Mutating a minibinder against ribosomal protein bL17

The target is the bacterial large ribosomal subunit protein bL17.

Target sequence: MRHRKAGKKLSRNASHRRALLRNLVTELLRHGRIKTTLAKAKAMQSVAEKMITLGKRGDLHARRQALSFIQSKDMVHELFDTIAARYADRHGGYTRVLKLGQRQGDAAHIAIIELVEEK

Starting binder: DPELDRMENALLDLVMATAEVIFGLGPDNKVDREDAEDLVEMAEGFPEARAVLEEVLREGTFSEEQQDRVQAAFKRAFDALEAAQEEARRRAAQ

Every structure and binding effect described here is computed, and none has been measured.

Q: Round 1 makes M16F and A19L in the binder's first helix, where M16 rests on target R18 and F69, and A19 on L21 and A43. Is this variant predicted to outperform the starting design?

A: No, it is predicted to underperform, and the start remains the incumbent. No reliable bound pose emerges. Both side chains grow, so crowding is plausible, though either could be responsible.

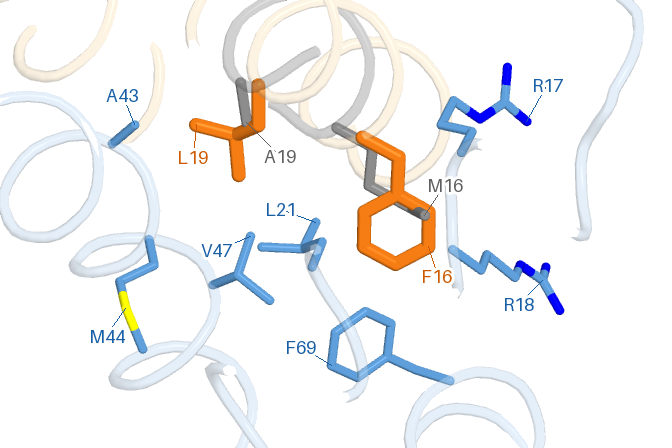
M16F and A19L near target R18, L21, A43 and F69, with old side chains gray, new ones orange and target residues blue. Throughout, dashed lines are the polar contacts of just the one model drawn; the text follows the consensus of the predictions, so the two can differ.

Q: Round 2 tries F74L and R89G in the fourth helix. F74 grazes target S46, and R89 sits near the similarly charged target R57. What happens to predicted binding?

A: It decreases, and the variant cannot be placed with confidence. Removing a repulsion sounds helpful, but glycine can weaken a helix, and the smaller leucine may support the fold less well.

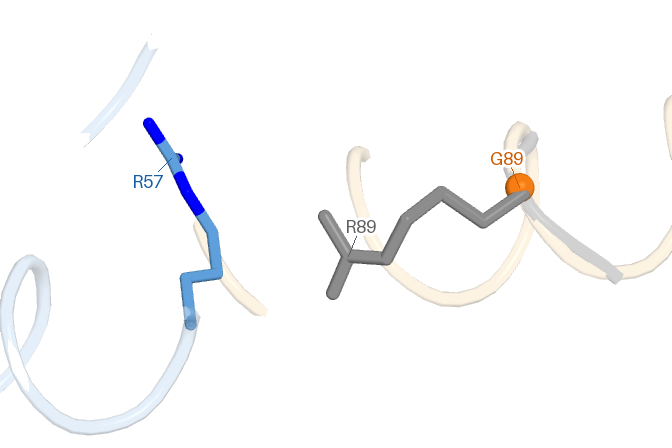
R89G beside target R57, with the variant laid onto the earlier design's pose.

Q: Round 3 is F78Y, at a fourth-helix ring lying against target K50. Would the binder's modelled grip loosen?

A: No, it stays about the same, so the incumbent stands. Tyrosine also lies against K50, suggesting that the ring does the work and the hydroxyl adds little.

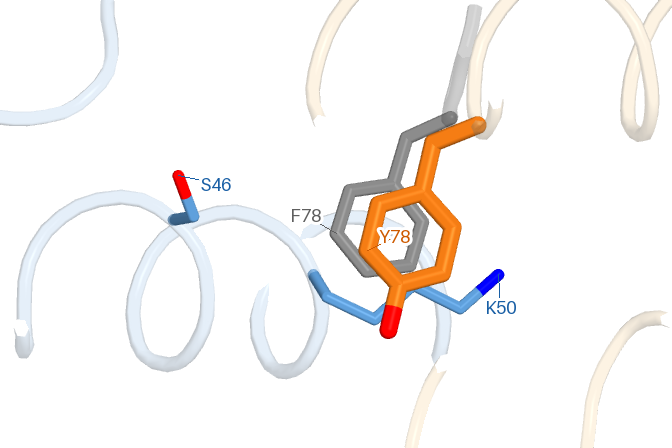
F78Y with target S46 and K50.

Q: Round 4 pairs D32V, in a loop brushing target K9, with Q71M. Binder Q71, in the fourth helix, leans on target K42 and hydrogen bonds to its backbone and to S46. Is the pair predicted to beat the incumbent?

A: No, it is predicted to fall short, with no dependable pose. Methionine cannot replace those hydrogen bonds, although valine might equally disturb the loop.

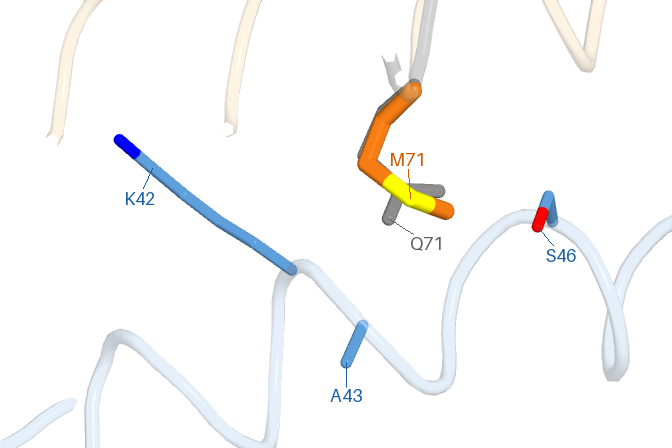
Q71M near target K42, A43 and S46, with the variant overlaid on the earlier design's pose.

Q: Round 5 introduces M16L and D32E, where M16 meets target R18 and F69 and D32 only skims K9. How does predicted binding respond?

A: It stays put, and neither mutation is kept. The pose shifts, with L16 touching target R18 and L21 and E32 finding no steady partner. Contacts gained and lost elsewhere may cancel out.

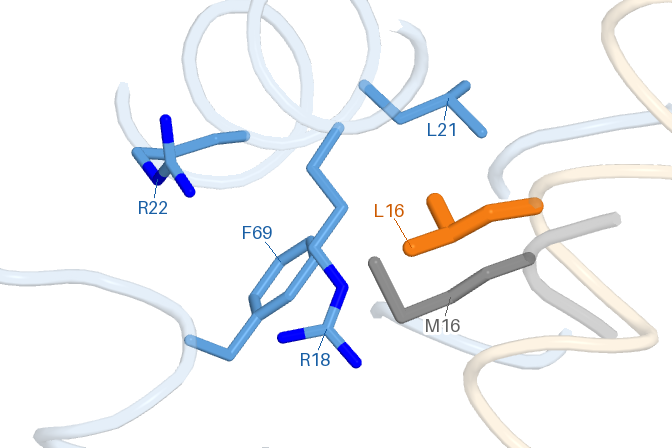
M16L among target R18, L21, R22 and F69.

Q: Round 6 is E8D. Binder E8, in the first helix, lies against target K50 and forms salt bridges with K50 and R57. Would the modelled grip slacken?

A: No, it tightens, and this variant becomes the incumbent. D8 keeps the K50 bridge and hydrogen bonds to target Q65, while binder L12 now rests on Q65 too. The shorter acid may let the helix settle better while still pairing with a positive charge.

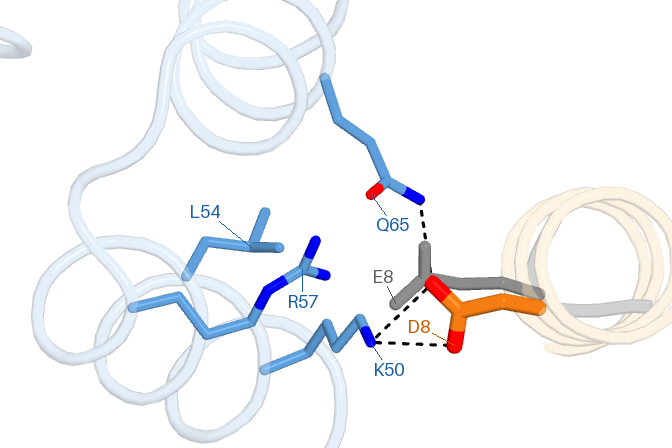
E8D with target K50, L54, R57 and Q65.

Q: Round 7 tests A19L alone, replacing the alanine that sits against target L21 and A43. Is it expected to bind better than the incumbent?

A: No, predicted binding is far worse, and no trustworthy pose is found. The space here probably suits a methyl group and cannot take leucine, which may also explain round 1.

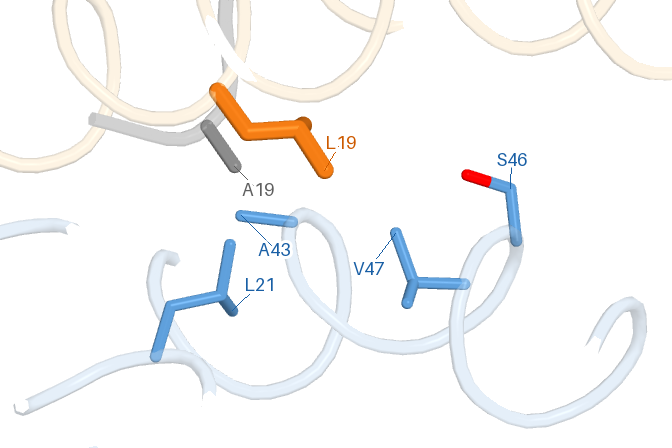
A19L among target L21, A43, S46 and V47.

Q: Round 8 combines D38Y and Q71H. In the incumbent, D38 in the second helix has no steady target contact, and Q71 hydrogen bonds to target S46. What becomes of predicted binding?

A: It increases, and both mutations are carried forward. Y38 lies against K9 and L10 in a target loop, and H71 against target K42 and A43. Each ring offers a broad packing surface, but their contributions cannot be separated.

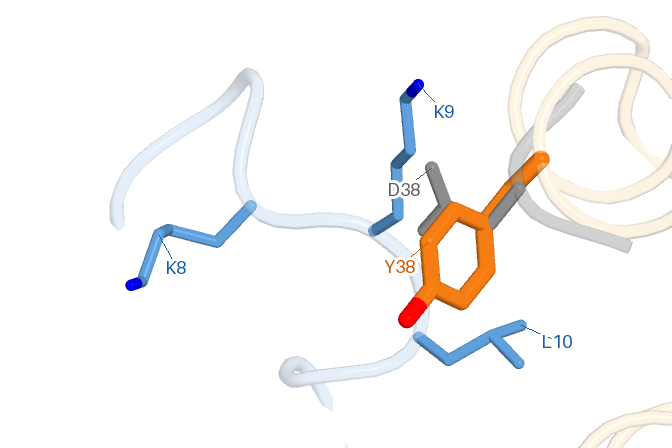
D38Y beside target K8, K9 and L10.

Q: Round 9 makes D8N and A19V. D8 pairs with target K50 and hydrogen bonds to Q65, while A19 now sits lightly against L21 and A43. Would the binder lose grip in the model?

A: Yes, its modelled grip loosens greatly, leaving no convincing pose. Asparagine gives up the charge that attracts K50, and valine adds bulk where leucine fared badly. Either could account for the drop.

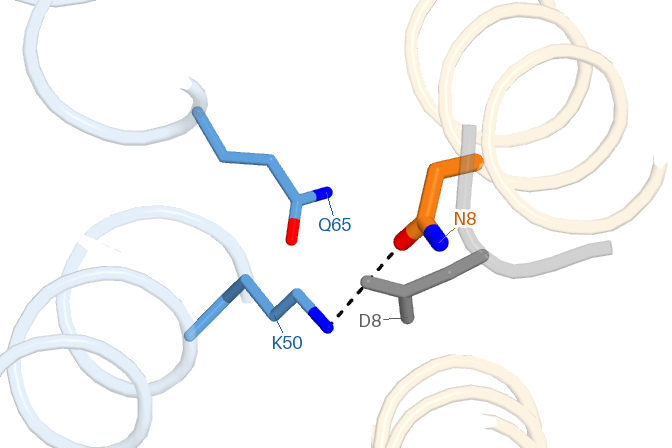
D8N with target K50 and Q65.

Q: Round 10 is K75I, at a fourth-helix lysine making only glancing contact with target S46, E49, G92 and G93. Is it predicted to outperform the incumbent?

A: Yes, by a wide margin, and it takes over. I75 packs against target E49. Elsewhere, binder D8 gains a salt bridge to R57 and lets go of Q65, L12 reaches K50, and V15 reaches S46. A compact hydrophobic group probably seats better than the flexible lysine, even beside an acid, since glutamate has a nonpolar stem.

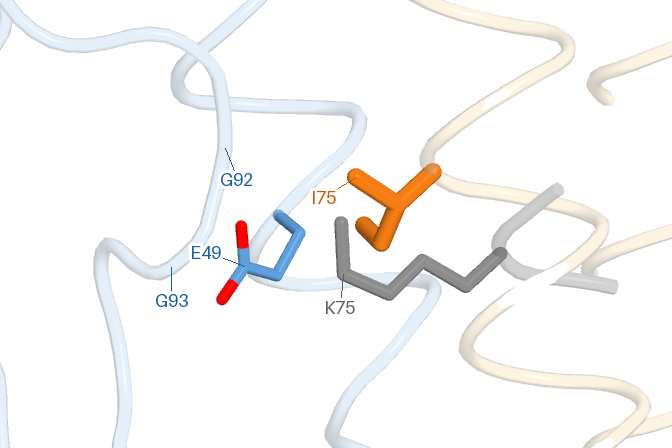
K75I near target E49, G92 and G93.

Q: Round 11 introduces Y38D and Q85E. Y38 rests on target L10, and Q85, in the fourth helix, on target R57. Where does predicted binding go?

A: It falls sharply, and the incumbent stays. D38 still touches L10 and bridges to target R4. E85 bridges to R57 but comes near the negative target D59, while binder E82 loses its hold on T53 and R57. The new salt bridges apparently cannot make up for lost packing and possible repulsion.

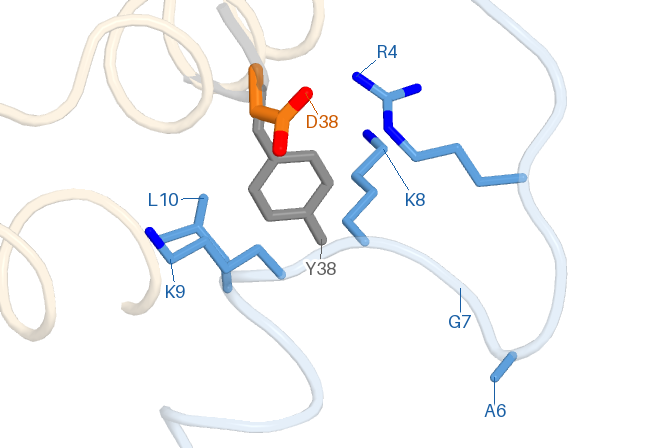
Y38D beside target R4, K8, K9 and L10.

Q: Round 12 tries Y38F and E64S. Y38 lies on target L10, and E64, in the fourth helix, leans on target K42 and forms salt bridges with K42 and K99. Would the modelled grip weaken?

A: Yes, severely. F38 touches K8 and L10, and S64 hydrogen bonds to K42, but the lysine bridges vanish, and binder E82 again leaves T53 and R57. The missing charge is a likely cause, though the tyrosine hydroxyl could matter too.

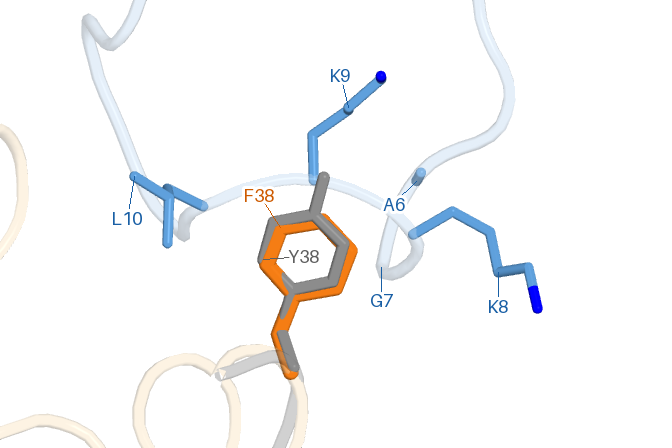
Y38F beside target K8, K9 and L10.

Q: Round 13 makes V70I and E82D in the fourth helix. V70 has no steady target contact, whereas E82 lies against target T53 and R57 and pairs with the arginine's charge. Is the variant predicted to come out ahead?

A: No, it is predicted to underperform. I70 finds no partner either, and D82 only grazes T53 and R57. Aspartate looks too short here, although an effect of I70 on the fold remains possible.

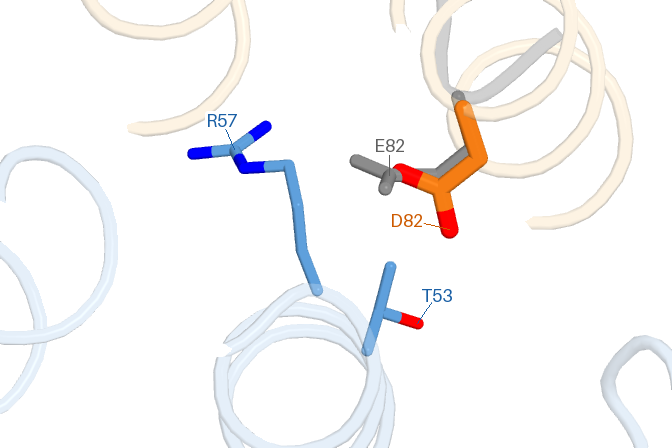
E82D with target T53 and R57.

Q: Round 14 is E82Y, replacing the same glutamate against target T53 and R57. What happens to predicted binding?

A: It holds about level, so E82 stays. Tyrosine gives up the salt bridge but covers T53, K56 and R57, and binder D5 picks up a bridge to R57. Together with round 13, this suggests that reach matters more than charge at position 82.

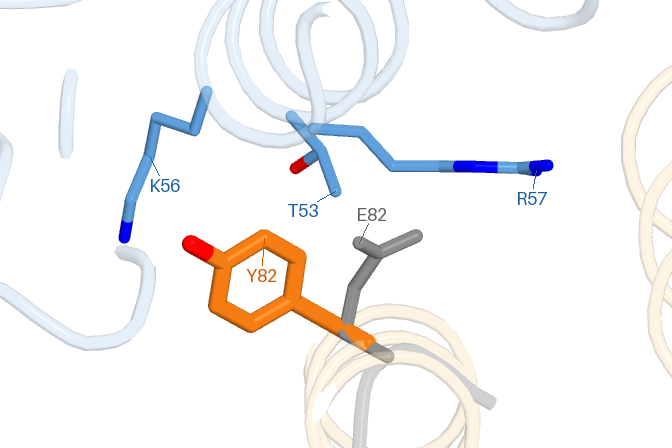
E82Y with target T53, K56 and R57.

Q: Round 15 is L12M, at a first-helix leucine resting on target K50 and Q65. Would the binder's modelled hold loosen?

A: No, it is much the same, and L12 is retained. Methionine keeps those neighbors and extends to target M51 and F69. The contacts do not explain why this brings no gain.

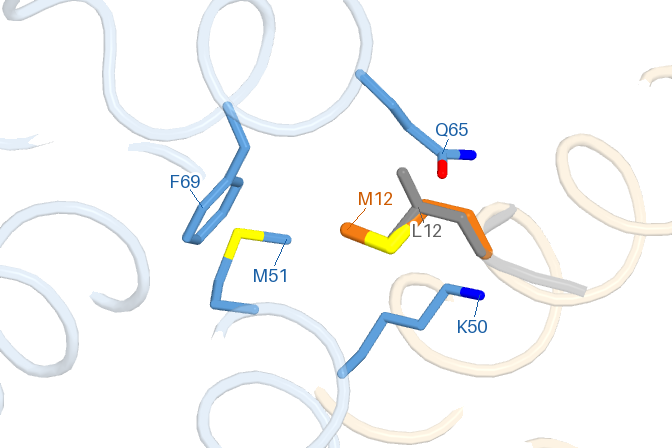
L12M among target K50, M51, Q65 and F69.

Q: Round 16 is D8E, at the aspartate now bridging target K50 and R57. Is glutamate predicted to do better in this setting?

A: No, it is predicted to do far worse. E8 makes the same bridges, but binder L12 loses K50 and Q65, and E82 loses T53. In line with round 6, the extra length seems to hinder packing around it.

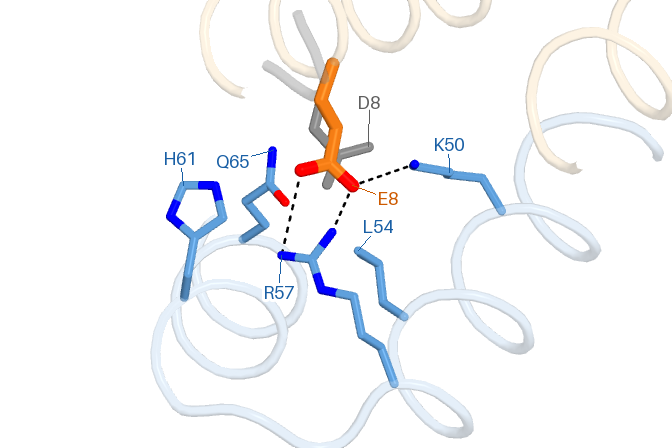
D8E with target K50, R57, H61 and Q65.

Q: Round 17 pairs D35Q and Q67R. D35, in the second helix, sits against target L10, and Q67, in the fourth, brushes target K42. How does predicted binding respond?

A: It drops steeply, and neither mutation is kept. Q35 only skims A6 and L10, R67 has no steady partner, and binder I22 and E64 stop packing against K42. Both mutations make the binder more positive, which probably suits this lysine-rich surface poorly.

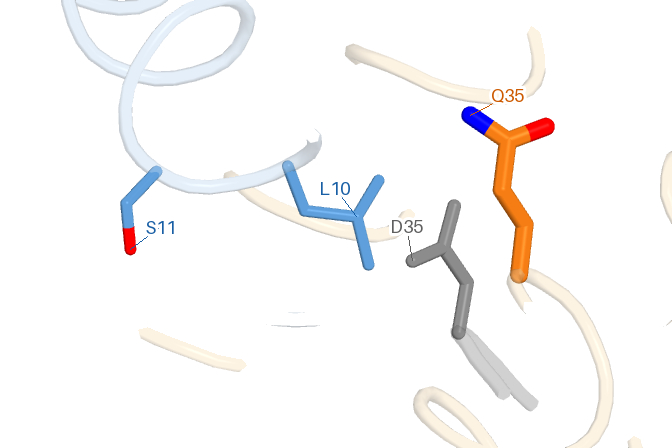
D35Q beside target L10 and S11.

The best design is the round 10 variant, carrying E8D, D38Y, Q71H and K75I. It is predicted to bind far better than the start, with a confidently modelled interface.

Final binder: DPELDRMDNALLDLVMATAEVIFGLGPDNKVDREDAEYLVEMAEGFPEARAVLEEVLREGTFSEEQQDRVHAAFIRAFDALEAAQEEARRRAAQ

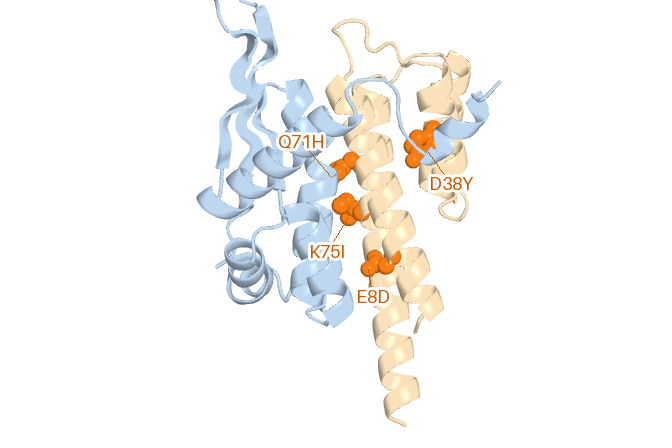
The final complex, with the target pale blue, the binder pale orange and side chains that differ from the start as orange spheres.

The predictions favor a binder that combines snug hydrophobic packing with well-placed acids. In the first helix, L12, V15, M16, I22 and F23 cover a target surface that includes L21, A43, V47 and F69. Position 12 accepts methionine, but position 19 appears to need a side chain as small as alanine. Binder D35 and Y38 rest on target L10. In the fourth helix, the favored design has histidine at 71 against target S46, isoleucine at 75 against E49, and an aromatic ring at 78 against K50.

For the target's positive charges, the predictions favor a short acid at binder position 8 facing K50 and R57, with E20 meeting R18 and E64 and D68 meeting K42. Position 82 seems to need enough reach for T53 and R57, which glutamate and tyrosine both supply. They argue against enlarging 19, lengthening 8 and, less certainly because those mutations came in pairs, shortening 82 or removing the charge at 8 or 64. Extra salt bridges offer no predicted benefit in these rounds when neighboring packing is lost.